Engineer: A proline on the bacterial recombination protein RecR sits just ahead of a glycine-rich loop, and a 74-residue minibinder is modelled around it.

The RecR target sequence is: MCNILTHEDPCALCADPRRQDDLLCVVEESLDVGAIERTTRYPGRYHVLGHVLSPLDGIGPDELNLAQLLTRVKEGTIREVIVATNPTVEGEATAAYIARLLKPLNVIVSRIATGLPVGGDLEYADEVTMARSLEGRREL

The starting binder sequence is: NRHVIKFLEFFLEKLLKSLKKIKKDSIKTITILTKIMFNALTLVNKILKKYNISKKTRKKIISKYWYLYLKIIQ

This is the structural model for those sequences.
Amino acid sequence: MCNILTHEDPCALCADPRRQDDLLCVVEESLDVGAIERTTRYPGRYHVLGHVLSPLDGIGPDELNLAQLLTRVKEGTIREVIVATNPTVEGEATAAYIARLLKPLNVIVSRIATGLPVGGDLEYADEVTMARSLEGRREL
Amino acid sequence: NRHVIKFLEFFLEKLLKSLKKIKKDSIKTITILTKIMFNALTLVNKILKKYNISKKTRKKIISKYWYLYLKIIQ
Repeated sequence: MCNILTHEDPCALCADPRRQDDLLCVVEESLDVGAIERTTRYPGRYHVLGHVLSPLDGIGPDELNLAQLLTRVKEGTIREVIVATNPTVEGEATAAYIARLLKPLNVIVSRIATGLPVGGDLEYADEVTMARSLEGRREL
Repeated sequence: NRHVIKFLEFFLEKLLKSLKKIKKDSIKTITILTKIMFNALTLVNKILKKYNISKKTRKKIISKYWYLYLKIIQ
């Protein structure tokens, strides 16, 4: 169950037997699934939270779709959970909470990388983006 | 109202110190601690609204302590 806003159950992505069952991408909203699918580079399945943790907006742990996430990880063959919430305070907080909940379940929990936009100029990057890009550097 | 902000930040810092001491060896414990911190931040937001603190300032304060809490449970 990917919790995408389609009311078909299972959704077309969940029903696709070509999708890898051991790879799960956690997103905030159903629209984020489209953004990731457009890359044509992600072969796994999705879990849509519907919300992010936000004390300001009154959205706490009980409002997230975490019980289903925990069940999918416990029951399934999930090897890796990619947390693809937005790189906002709320999205980072939600990712940290999910990682901590999944820690005892012996799965890899990874976070999408942030960095400079493709085609952008270094001169126009803000300090935080530049710092994160340098921290995320990789060997060639 | 700088005084109310300083008081609430002192309260949140004390709460974080207390939560840091609790053994974090189960999902149940982490869930309970997170609800405690969430409820504390919700209360702080309500008090700041009562003192007419701007939404921008309230978001900054709440985001700071939410993130500090989440580092503690990491």

Analyst: That is target P55, which the binder meets with helices 2 and 3. Every structure and outcome here is computed, and none is measured in a lab. Each mutant is made from the best design so far, the incumbent, and compared with it.

Engineer: Is the binder's S63I mutant worse at binding than the starting design?

Analyst: No, they are predicted to be comparable. S63 in helix 3 only grazes target V89. Isoleucine rests against it, and binder Y67 gains contact with target A93, but neither brings a clear advantage. The start remains the incumbent.

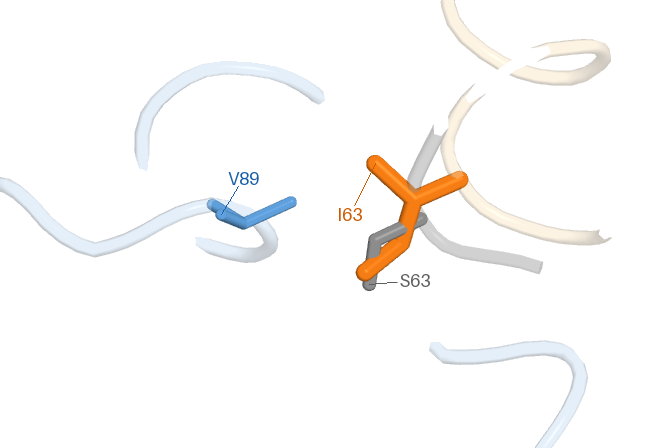
S63I beside target V89, with the old side chain gray, the new one orange and target residues blue. Throughout, dashed lines are the polar contacts of just the one model drawn; the description keeps to bonds found in a majority of the models.

Engineer: Explain briefly how T34H changes binding.

Analyst: It erodes predicted binding. T34 in helix 2 sits against target P61 and Y97, whereas the histidine mutant cannot be placed reliably on the target. The ring may be too bulky or polar for that space. Threonine stays.

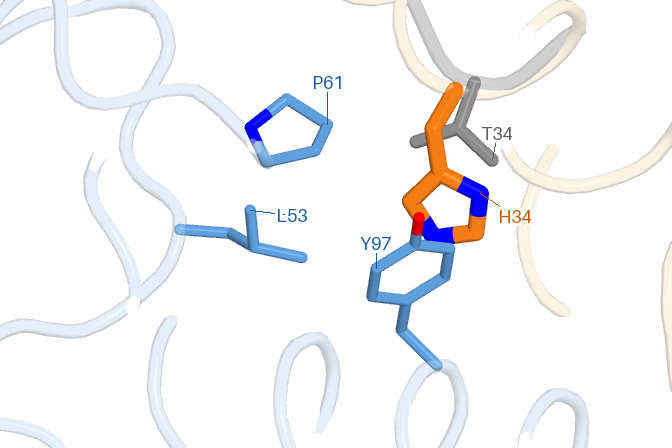
T34H laid onto the earlier design's pose, with target L53, P61 and Y97.

Engineer: Tell me whether L41I tends to improve or spoil binding.

Analyst: It seems to do neither in the predictions. Both side chains reach target P55 from helix 2, and they probably offer its ring a similar nonpolar surface. Leucine is retained.

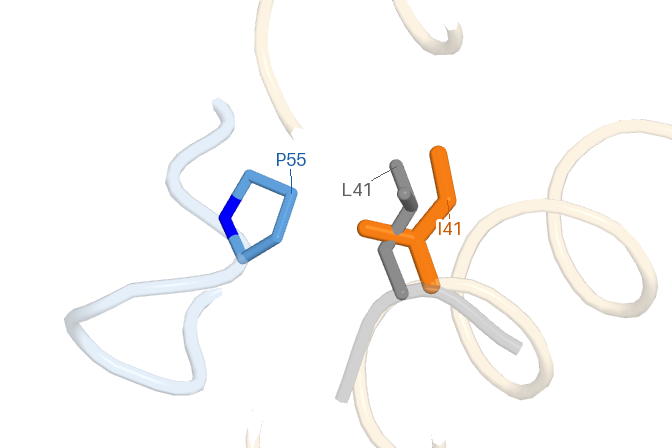
L41I beside target P55.

Engineer: Does S63D do anything to binding at all?

Analyst: Yes, it strengthens predicted binding, and this mutant becomes the incumbent. Aspartate makes fuller contact with target V89 than serine does. However, isoleucine also does that without benefit, and aspartate puts a negative charge near target E90, which is normally unfavorable. The contacts leave the gain unexplained.

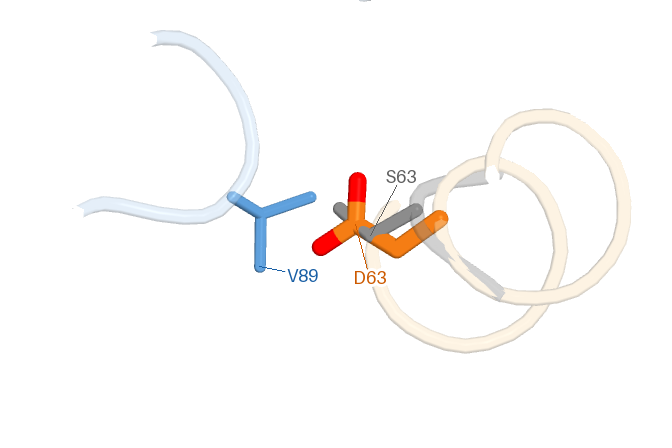
S63D beside target V89.

Engineer: Is the T31F mutant worse at binding than the incumbent?

Analyst: No, the two are modelled as comparable. T31 in helix 2 brushes target Y97 and L101, while phenylalanine lies against target P61 instead. That may be an even trade of contacts, and the mutation is not carried forward.

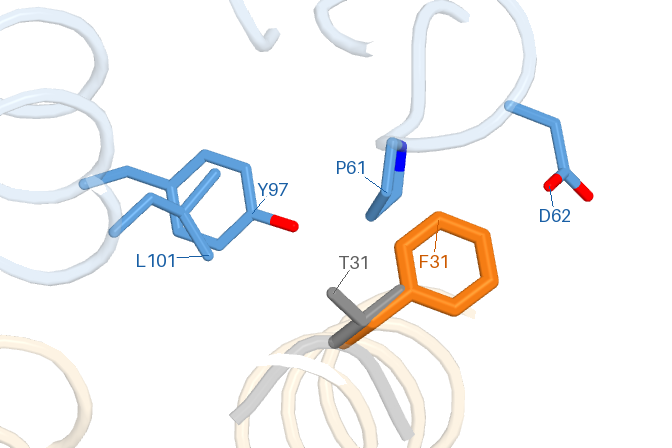
T31F with target P61, D62, Y97 and L101.

Engineer: How does K59R change binding?

Analyst: It lowers predicted binding. K59 in helix 3 lies along target L56 and forms a salt bridge with target E90. Arginine keeps both interactions, so they do not explain the loss, though its broader, flat tip might fit less comfortably. Lysine stays.

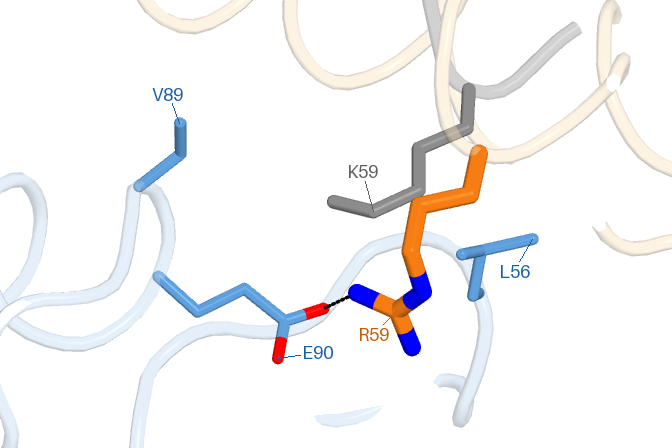
K59R with target L56, V89 and E90.

Engineer: Does R58M tend to improve binding or spoil it?

Analyst: It tends to spoil it, by prediction. R58 in helix 3 skims target L56, and methionine makes no lasting contact. Binder K55 also loses its hold on that leucine, although binder K35 gains target P61. Poorer coverage of target L56 may be the cost, so arginine remains.

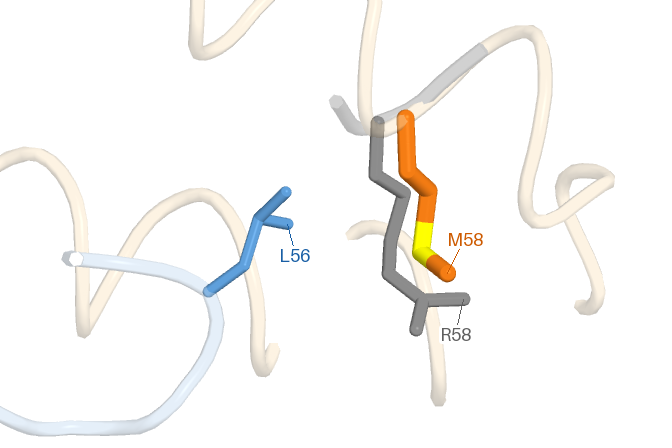
R58M beside target L56.

Engineer: Does F38D have any effect on binding?

Analyst: Yes, it is predicted to weaken it greatly. F38 in helix 2 spreads across target P55, G58, I59, G60 and P61, and the aspartate mutant has no dependable bound arrangement. Proline rings and exposed glycine backbone suit a flat aromatic face, which a small charged group presumably cannot replace. Phenylalanine stays.

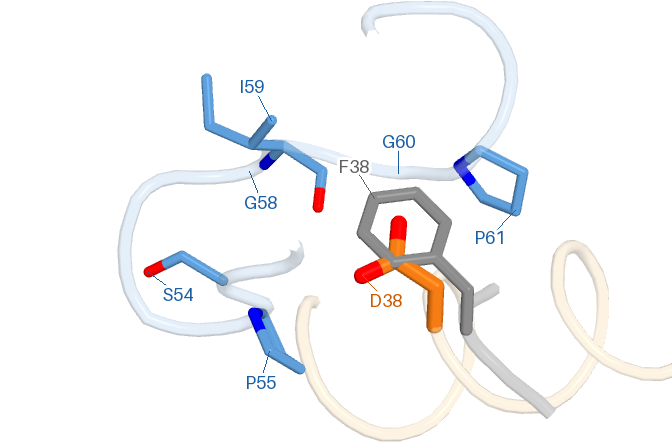
F38D with target S54, P55, G58, I59, G60 and P61.

Engineer: Is the binder's L70F mutant worse than the incumbent?

Analyst: No, it is predicted to bind better. In the incumbent, this helix 3 leucine touches target A93 and A96. Phenylalanine keeps those and adds target L53 and Y97, while binder K35 gains target P61. The small alanines probably leave room that the larger ring fills. The incumbent is now S63D/L70F.

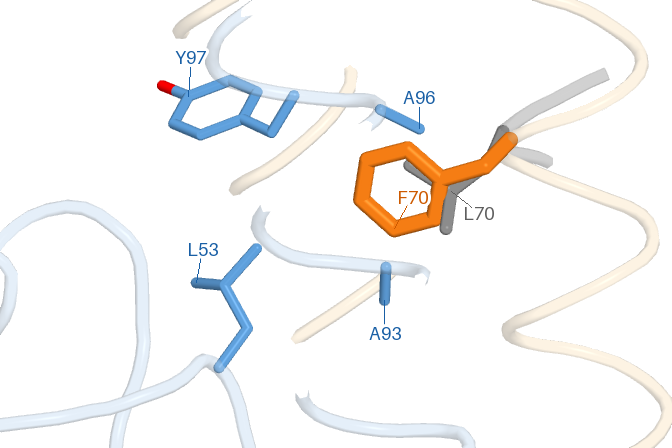
L70F with target L53, A93, A96 and Y97.

Engineer: Sum up how K24E changes binding.

Analyst: It leaves predicted binding as is. K24, in a binder loop, has a backbone hydrogen bond with target R100. Glutamate makes no stable contact, but neighboring binder D25 forms a salt bridge with that arginine, perhaps compensating. The incumbent is unchanged.

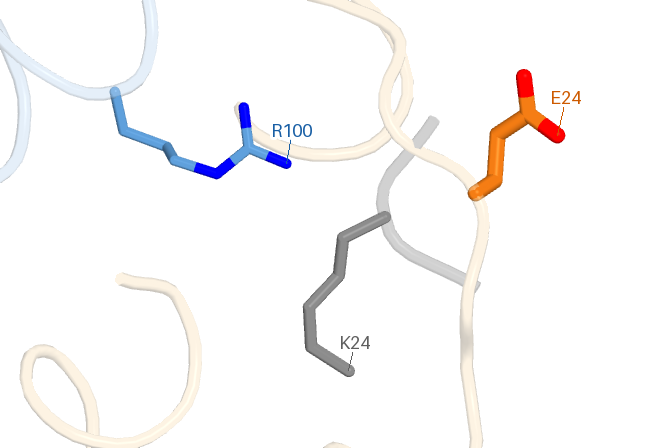
K24E beside target R100.

Engineer: Let me know whether T31I tends to help or harm binding.

Analyst: It tends to help in the predictions, making T31I/S63D/L70F the incumbent. Like threonine, isoleucine only brushes target Y97 and L101, so the contacts offer no clear reason. It may suit these nonpolar neighbors by shedding the hydroxyl while keeping a branched shape, which phenylalanine does not preserve.

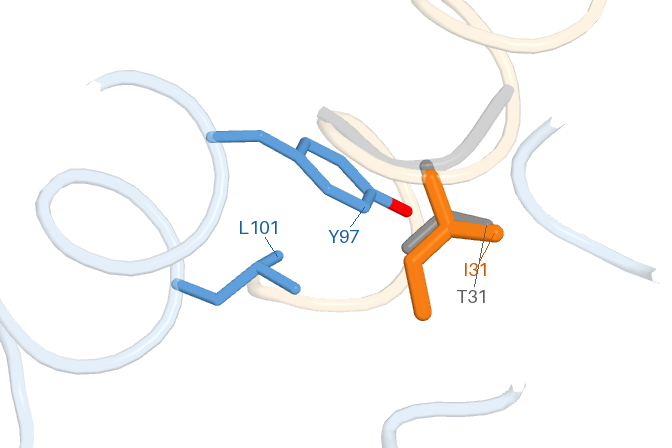
T31I with target Y97 and L101.

Engineer: Does T42V do anything to binding?

Analyst: Not really, it is computed to be neutral. Swapping a hydroxyl for a methyl in helix 2 turns a glancing touch on target P55 into closer packing, and binder I27 picks up target L105. The added contact gives no clear benefit, so threonine remains.

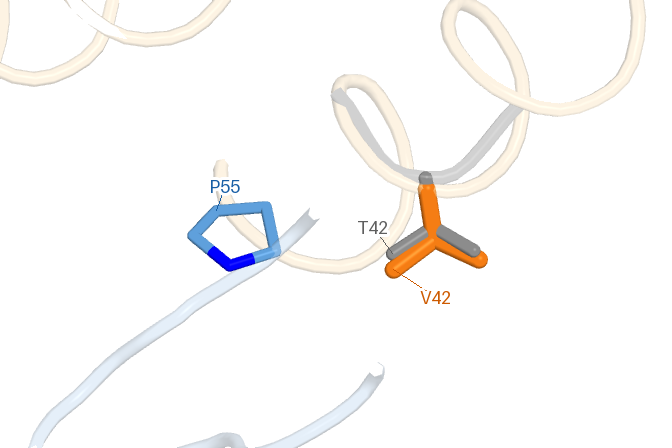
T42V beside target P55.

Engineer: Does the K59G mutant bind less well than the incumbent?

Analyst: Yes, it is expected to be worse. Glycine loses the salt bridge to target E90 and scarcely reaches target L56, and it may also loosen helix 3. Binder I27 and I31 gain packing with target L105 and L101, respectively, without making up the difference. Since arginine also falls short, lysine's shape probably matters along with its charge. K59 stays.

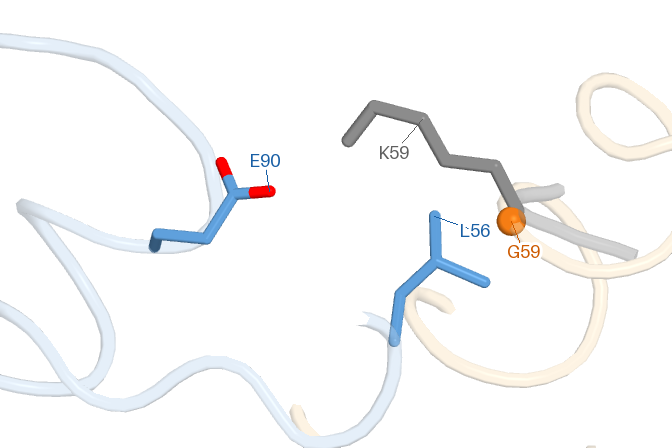
K59G with target L56 and E90.

Engineer: Describe briefly how W66I changes binding.

Analyst: It leaves modelled binding about the same. W66 in helix 3 covers target L53, P55 and A93, while isoleucine meets target P55 and V89. Binder F38 loses target G58, I59 and G60, but binder I27, I31 and K35 gain packing with target L105, L101 and D62, respectively. The interface seems to resettle, with gains offsetting losses. Tryptophan is retained.

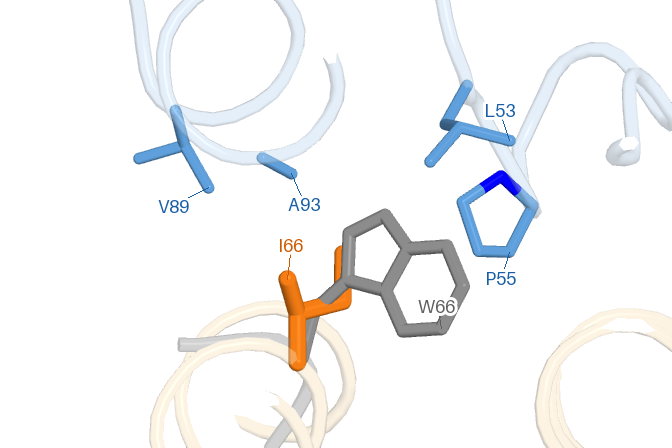
W66I with target L53, P55, V89 and A93.

Engineer: Tell me whether E9Y tends to improve or spoil binding.

Analyst: It is predicted to do neither. Position 9 is in binder helix 1, and neither glutamate nor tyrosine makes persistent contact with the target, which probably explains the indifference. The incumbent stands.

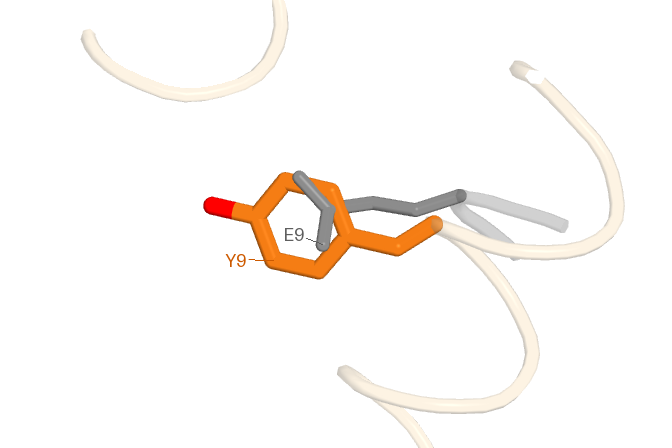
E9Y, with no target residue near enough to be drawn.

Engineer: Does D63A affect binding at all?

Analyst: Not really, the prediction is neutral. Alanine still sits against target V89 and removes the like charge near target E90. Binder N45 gains target L56, while binder I30 loses target Y97 and binder F70 loses target L53. The acid therefore seems dispensable, but without an improvement D63 stays.

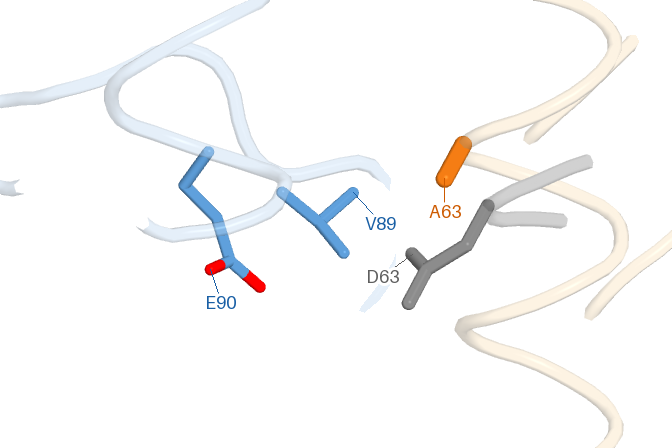
D63A with target V89 and E90.

Engineer: Which design comes out best overall?

Analyst: T31I/S63D/L70F, which is predicted to bind far better than the start and has a confidently modelled interface.

Its sequence is: NRHVIKFLEFFLEKLLKSLKKIKKDSIKTIIILTKIMFNALTLVNKILKKYNISKKTRKKIIDKYWYLYFKIIQ

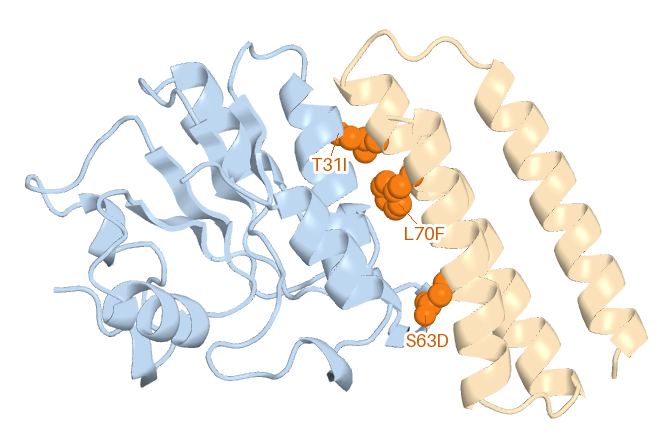
The whole final complex, with the target pale blue, the binder pale orange and the side chains of T31I/S63D/L70F as orange spheres.

Engineer: What does this target want from a binder?

Analyst: The predictions favor a largely nonpolar face built from helices 2 and 3. In helix 2, they favor an aromatic ring at binder position 38, lying across the target's prolines and glycines from P55 to P61, and a compact threonine at 34 against target P61 and Y97. In helix 3, they favor phenylalanine at 70 over target A93 and A96, and lysine at 59 to span target L56 and E90.

Isoleucine is preferred at binder position 31. At 63, aspartate beats serine and alanine does about as well as aspartate, although the contacts explain neither position well. Binder positions 24, 41, 42 and 66 tolerate the alternatives tried, and extra contact alone does not guarantee better predicted binding.

The predictions argue most strongly against aspartate at binder position 38, and also against histidine at 34, methionine in place of arginine at 58, and either arginine or glycine at 59.